Scientist: The target is an ester cyclase from Actinomycetes.

Target sequence: MSIEVNKEVARRYYEEFVNQRRLDVVDEIIAEDAVDEAAGGQGRDGFRQHATWLWETVEDVRTTITELVAEDDRVVVYWRMDGVHRGNMFGVPGTGRRFVGHSVSHLTFRDGQVVRYRVLPDRLGILQQVTP

Starting minibinder sequence: SKEIRIQKKLLQKVKKLKKQAYKAFADGDGELAQAKIAEALSVADELRKRLEASDPADKEIESLTIQSENVTADVKALGLFIKIKLAEQ

A model of the two together, with the target as the first chain:
């Protein structure tokens, strides 16, 4: 599948699935046997569960892609999220503070669908914003 | 399996110690907070060694390995944050 198809699917992941709360998009963009390495979930239901956790943990969460780089079957996504710290993150219970969290994700594709999702969040940057 | 059950229990223990570390810090007990971080890292190291000795082709081992790496990163970041905050006092 082309690099441009994979980049468009990565955009749909953040803009449609996450931002628009469109759980149905999972059937289109996530492979049945995909592994969510960020949350440890497996399959499409694992991805739905992770997104649901995110929506509950970060109130009014909105993601913004800042850069996409693609090669072969991989897309690397620089992105950020804006929202309110409502649930437990990194061991810290919800503080009610608004924050901006920066992350880099690595998505692996097969036939235009995500088969593996990894994320490296800026943990310390988020901790410094949400704790007193 | 029996080994996977042990690994899952160790993973949950790291997660619990992580939460306890923050709670101790938030309660003003910096020494306990740092002790909980150290214990969490020690348990995470045991979990990592067990996972390294397990079959890497097993999907459950692959998933637990990733979760172990993620929770270890959480503990390290929280530990650094706590150290910084205690030094500012």
């Amino acid at each position: 599948m082309s690099i441009e198809v994979n980049k468009e699917v990565a955009r749909r992941y953040y803009e449609e699935f996450v931002n628009q709360r469109r759980l149905d998009v999972v059937d289109e963009i996530i492979a049945e046997d995909a592994v969510d390495e960020a949350a440890g979930g497996q399959g499409r239901d694992g991805f739905r569960q992770h997104a649901t956790w995110l929506w509950e943990t970060v109130e009014d969460v909105r993601t913004t892609i800042t850069e996409l780089v693609a090669e072969d079957d991989r897309v690397v996504v620089y992105w950020r999220m804006d929202g309110v710290h409502r649930g437990n993150m990194f061991g810290v219970p919800g503080t009610g503070r608004r924050f901006v969290g920066h992350s880099v994700s690595h998505l692996t594709f097969r036939d235009g669908q995500v088969v593996r999702y990894r994320v490296l969040p800026d943990r310390l940057g988020i901790l410094q914003q949400v704790t007193p | 399996s029996k080994e996977i059950r042990i690994q899952k229990k160790l993973l949950q223990k790291v997660k619990k110690l992580k939460k306890q570390a923050y709670k101790a810090f938030a309660d003003g007990d910096g020494e306990l907070a740092q002790a909980k971080i150290a214990e969490a890292l020690s348990v995470a190291d045991e979990l990592r060694k067990r996972l390294e000795a397990s079959d890497p082709a097993d999907k459950e081992i692959e998933s637990l390995t990733i979760q172990s790496e993620n929770v270890t990163a959480d503990v390290k970041a929280l530990g650094l944050f706590i150290k910084i905050k205690l030094a500012e006092q």

Every structure and binding outcome here comes from prediction, not measurement.

In the first step, the binder takes Q to L at position 67, A to D at position 73 and D to N at position 74. Would this variant be preferred over the starting design?

Colleague: No, the start is predicted to bind far better. On its third helix, Q67 rests against target G40 and A73 against target R123, while D74 touches target F90 and forms a salt bridge with R123. The variant has no reliable placement on the target. Losing the bridge may matter, but the three replacements can't be separated.

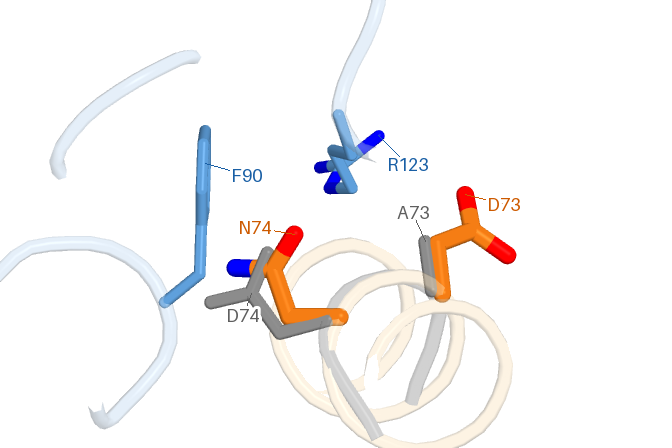
D to N at position 74 and A to D at position 73 are overlaid on the earlier pose near target F90 and R123, with old side chains gray, new ones orange and target residues blue. The close-ups each come from a single predicted structure, whose polar contacts are dashed; the discussion ignores those that don't recur across predictions.

Scientist: What happens to binding with K to L at position 19?

Colleague: Predicted binding drops sharply. Binder K19, on the first helix, only grazes target N88 and G91, yet with leucine no convincing complex emerges. Such faint contacts don't explain so large a loss.

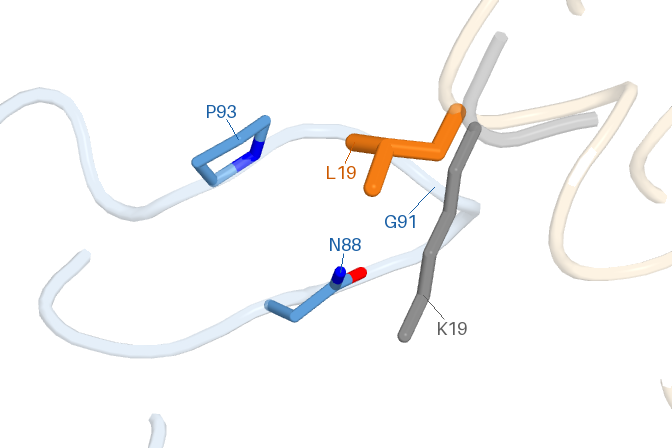
K to L at position 19 is shown with target N88, G91 and P93.

Scientist: Would a variant with I to L at position 66, N to Q at position 70 and F to I at position 81 beat the start?

Colleague: Probably not; it is expected to fall far short. Binder I66 lies against target E37, N70 hydrogen-bonds to the backbone of target E37 and A38, and F81 nestles among target L124, L127, Q128 and T131. The variant can't be placed with confidence. These conservative replacements all alter shape, which may spoil the fit.

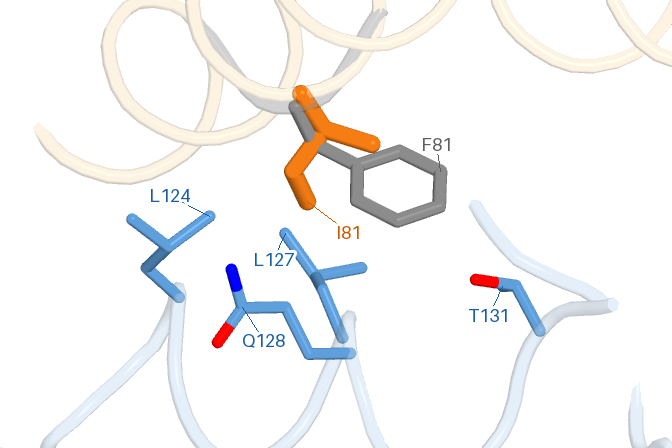
F to I at position 81 is overlaid on the earlier pose beside target L124, L127, Q128 and T131.

Scientist: With D to S at position 74 alone, would the binder hold on more firmly?

Colleague: No, far less firmly in the prediction, with no dependable pose. Serine is short and neutral, so it can't reproduce the salt bridge to target R123. That suggests the aspartate's charge matters, perhaps along with its contact with target F90.

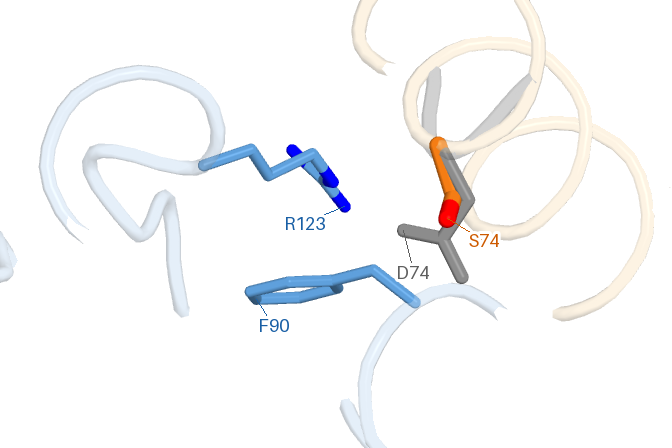
D to S at position 74 is overlaid on the earlier pose beside target F90 and R123.

Scientist: Would K to F at position 85 strengthen the grip?

Colleague: No, the modelled grip weakens greatly, and the placement becomes uncertain. Binder K85, late in the third helix, hydrogen-bonds to the backbone of target P132. A phenylalanine side chain can't do that, though the bond may not be the main issue.

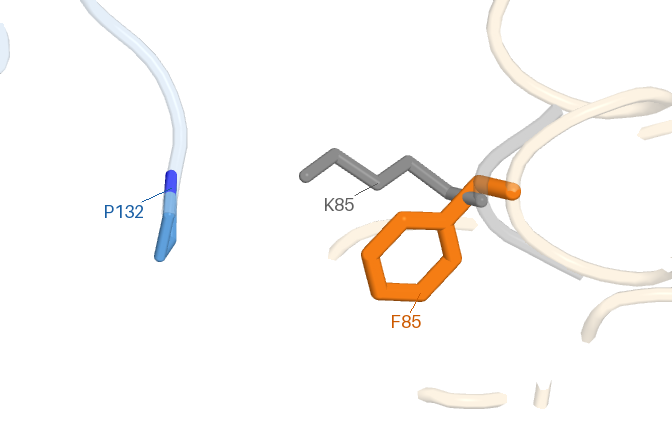
K to F at position 85 is overlaid on the earlier pose beside target P132.

Scientist: Does K to M at position 18 make a better or a worse binder?

Colleague: A better one by prediction, and it becomes the current lead. Binder K18, on the first helix, lies against target F90 and G91, and methionine keeps the F90 contact. A flexible, uncharged side chain plausibly suits that aromatic ring better.

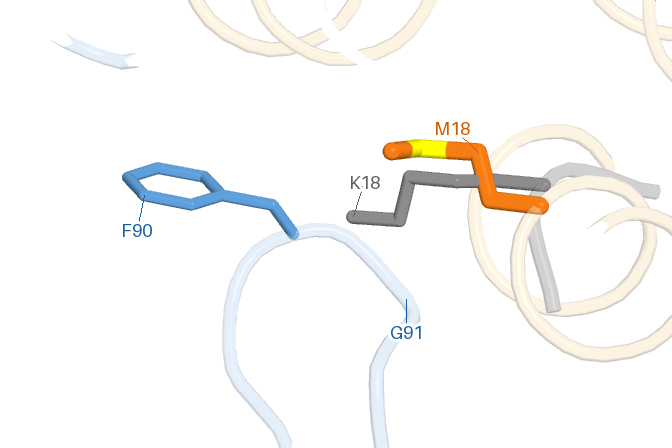
K to M at position 18 is shown with target F90 and G91.

Scientist: Would adding K to E at position 19 be preferred over the current lead?

Colleague: Yes, it is predicted to bind better, so the current lead now carries M18 and E19. The lysine merely leans on target N88, whereas glutamate hydrogen-bonds to it and also contacts target G91. A carboxylate can accept a bond from asparagine's amide, which may explain the gain and is something leucine can't offer.

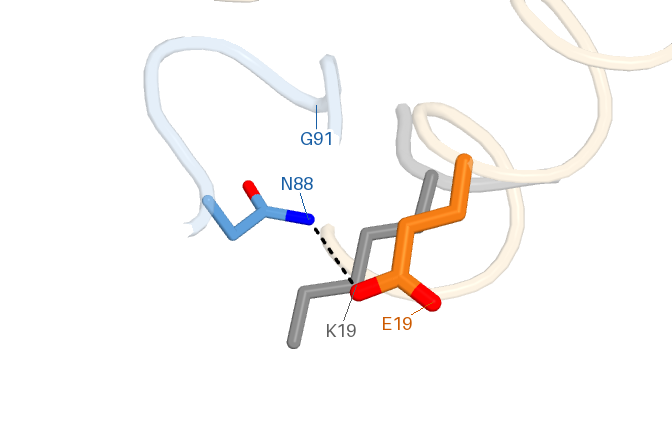
K to E at position 19 is shown with target N88 and G91.

Scientist: The next step introduces I to N at position 66. What happens to binding?

Colleague: Computed binding falls steeply. Binder I66 sits against target E37 and G40, while asparagine finds no consistent partner here. Binder E19 also loses its contact with target G91, so the disturbance seems to spread across the interface.

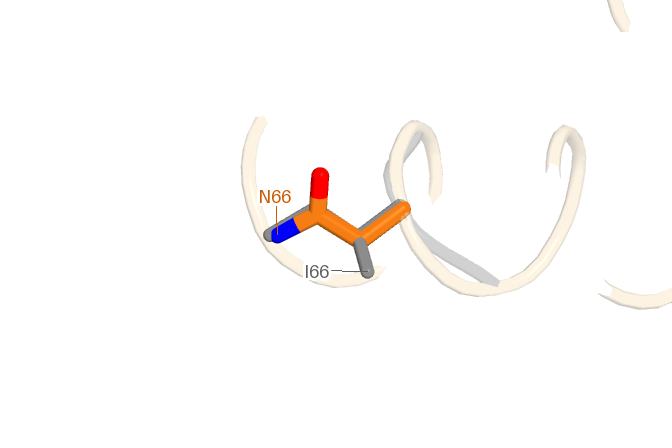
I to N at position 66 is shown with the old binder overlaid on the new pose and no target residue near enough to draw.

Scientist: If I to D at position 66 were built instead, would it beat the current lead?

Colleague: Probably not; it is predicted to be far weaker, with no trustworthy pose. Aspartate gives up isoleucine's nonpolar surface and would put a negative charge beside target E37, so repulsion may contribute.

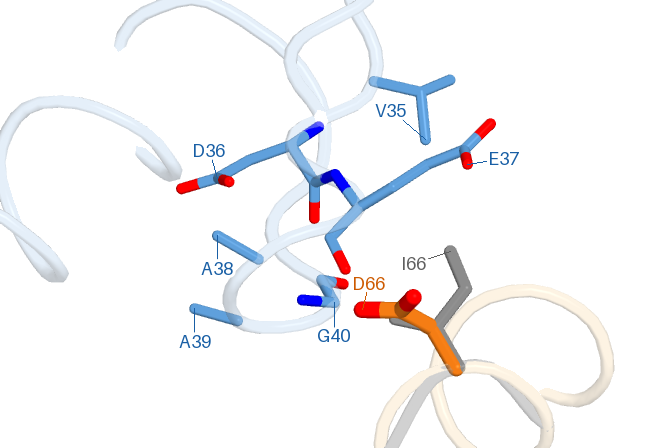
I to D at position 66 is overlaid on the earlier pose beside target V35 through G40.

Scientist: With M to R at position 18, E to I at position 19 and K to E at position 76, would the binder hold on more firmly?

Colleague: No, the expected hold is much looser, and no clear binding arrangement emerges. Arginine puts charge back beside target F90, and isoleucine can't keep the hydrogen bond to target N88. Binder K76 has no stable target contact, but its replacement can't be ruled out as a cause.

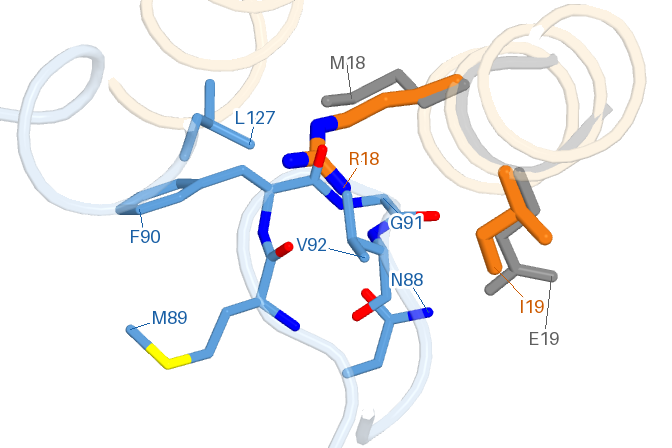
M to R at position 18 and E to I at position 19 are overlaid on the earlier pose beside target N88 through V92 and L127.

Scientist: Would A to S at position 73 strengthen the grip?

Colleague: No, it weakens the predicted grip. Both side chains rest against target R123, so the contacts don't reveal why. Perhaps a hydroxyl is less comfortable than a plain methyl in that spot.

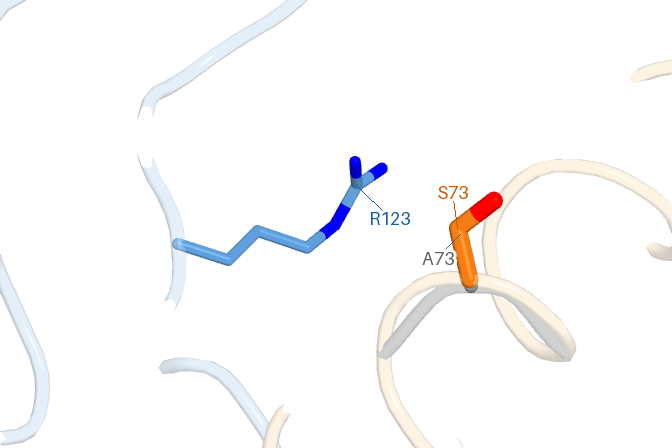
A to S at position 73 is shown with target R123.

Scientist: Does K to F at position 85, now on the current lead, give a better or a worse binder?

Colleague: A far worse one again in the prediction, with no reliable placement. This time binder K85 has no lasting target contact to lose, so the bond to target P132 can't explain both results.

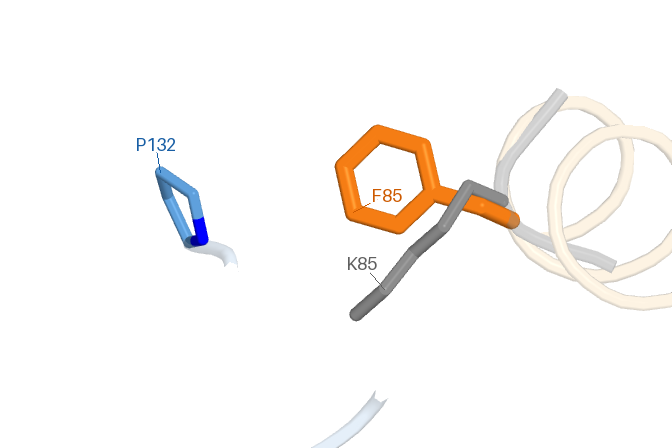
K to F at position 85 is overlaid on the earlier pose near target P132.

Scientist: Would E to Q at position 19, A to D at position 73 and F to L at position 81 be preferred over the current lead?

Colleague: No, the current lead is computed to bind far better, and the variant's pose is unresolved. Glutamine removes the charge near target N88, aspartate adds bulk and charge against target R123, and leucine offers less surface to target L124 and L127. Any of them could contribute.

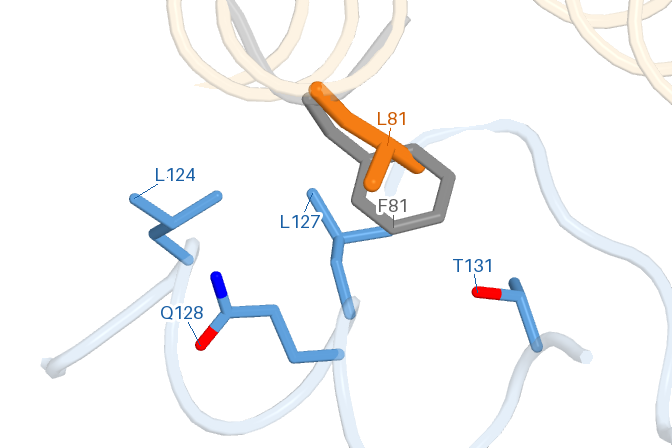
F to L at position 81 is overlaid on the earlier pose beside target L124, L127, Q128 and T131.

Scientist: What happens with E to W at position 19, S to A at position 63 and L to F at position 78?

Colleague: Modelled binding decreases greatly, leaving no credible pose. The replacements remove the groups that hydrogen-bond to target N88 and the backbone of target G40. They also enlarge binder L78, which only brushes target F90, V92 and L127. Lost bonds and crowding are both possible causes.

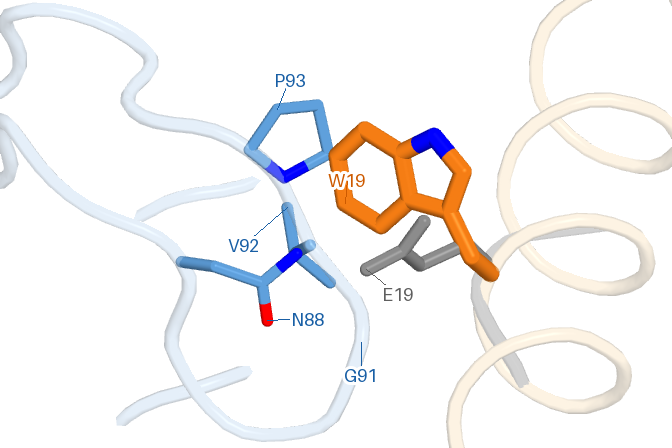
E to W at position 19 is overlaid on the earlier pose beside target N88, G91, V92 and P93.

Scientist: Would a variant with F to Y at position 81 beat the current lead?

Colleague: Probably not; they are predicted to be about even, so phenylalanine stays. Tyrosine keeps the contacts with target L124, L127, Q128 and T131 and adds a hydrogen bond to T131. The ring seems to do the work, and the new bond may only repay the cost of taking the hydroxyl out of water.

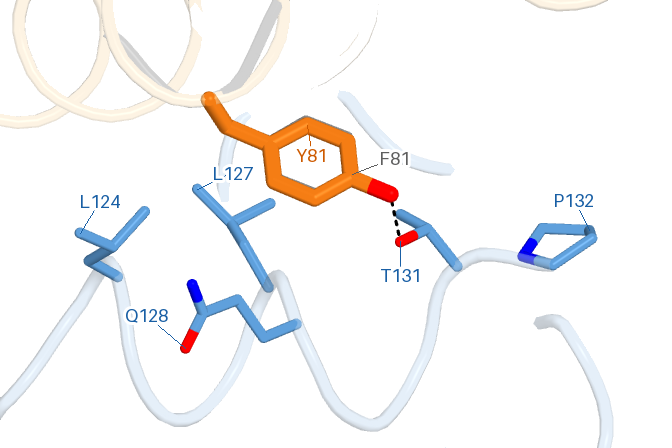
F to Y at position 81 is shown with target L124, L127, Q128, T131 and P132.

Scientist: Given M to I at position 18, K to L at position 59 and D to V at position 74, would the binder hold on more firmly?

Colleague: No, far less firmly by prediction, and its position on the target is uncertain. In the current lead, M18 meets target F90 and G91, and the backbone of K59 hydrogen-bonds to target Q42. Valine removes the salt bridge to target R123, which fits the loss with serine at position 74, though this step doesn't isolate it.

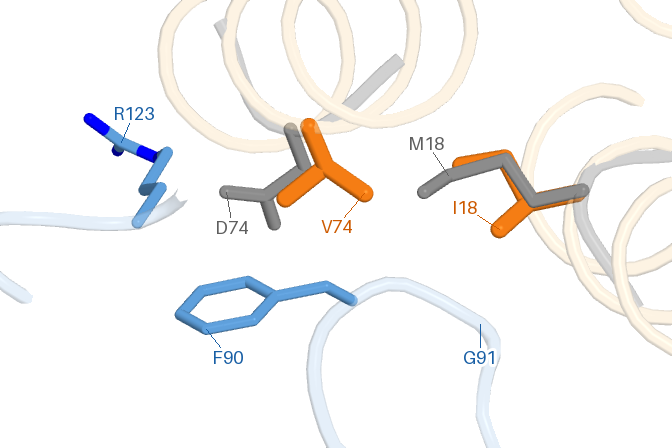
D to V at position 74 and M to I at position 18 are overlaid on the earlier pose beside target F90, G91 and R123.

Scientist: Would A to K at position 38, I to N at position 66 and I to Q at position 84 strengthen the binder's grip?

Colleague: Yes, predicted binding strengthens, and all three enter the current lead. Binder position 38, on the second helix, has no consistent target contact before or after. Binder N66 touches target E37 but no longer G40, and Q84 skims target L124 and Q128, where isoleucine skims only L124. Elsewhere, binder E62 gains a contact with target V35, and N70 a hydrogen bond to target R123.

Asparagine at position 66 does badly on its own, so its effect appears to depend on its companions. The helix may settle a little differently, but no single replacement earns the credit.

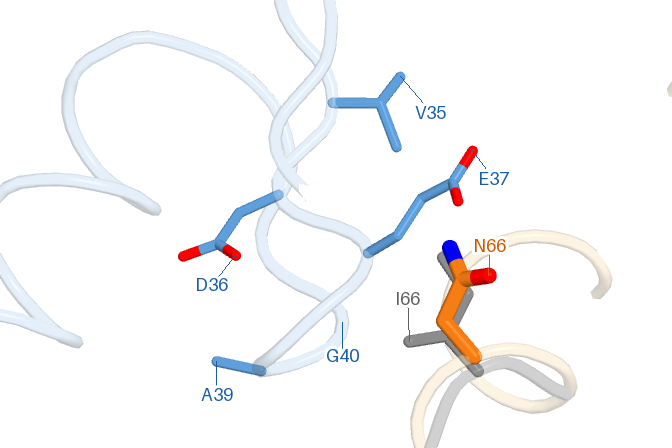
I to N at position 66 is shown with target V35, D36, E37, A39 and G40.

Scientist: Which design is best overall?

Colleague: That one, carrying M18, E19, K38, N66 and Q84. It is predicted to bind far better than the start, with a confidently modelled interface.

Final sequence: SKEIRIQKKLLQKVKKLMEQAYKAFADGDGELAQAKIKEALSVADELRKRLEASDPADKEIESLTNQSENVTADVKALGLFIKQKLAEQ

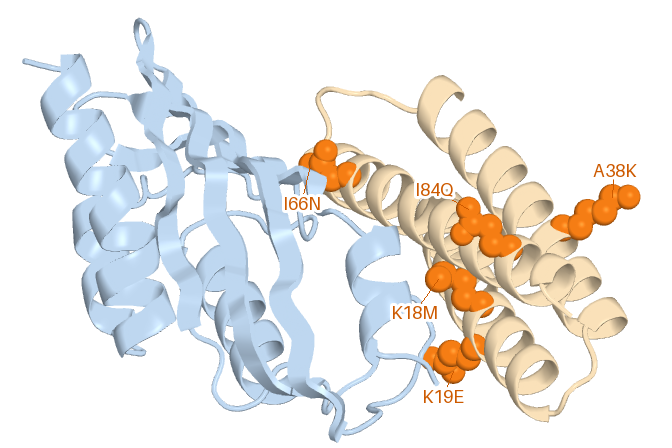
The whole final complex shows the target in pale blue and the binder in pale orange, with side chains that differ from the start as orange spheres.

Scientist: So what does this target want from a binder?

Colleague: The predictions favor a third helix that surrounds target R123, with D74 for the salt bridge, N70 for a hydrogen bond and small alanines at 73 and 77. They also favor an aromatic ring, phenylalanine or tyrosine, at binder position 81, against target L124, L127, Q128 and T131.

On the first helix, they favor methionine at 18 against target F90 and glutamate at 19 near target N88 and G91, although the final model keeps only its G91 contact. Binder Y22, never varied, covers target V92, P93 and T131. Binder K59, E62, S63 and N66 line the target loop from V35 to Q42, with asparagine at 66 favored only alongside K38 and Q84.

The single replacements they disfavor in the binder are leucine at 19, aspartate at 66, serine at 73 or 74, and phenylalanine at 85. Every variant that loses the negative charge at 74 is predicted to bind far worse, so that aspartate is one to keep.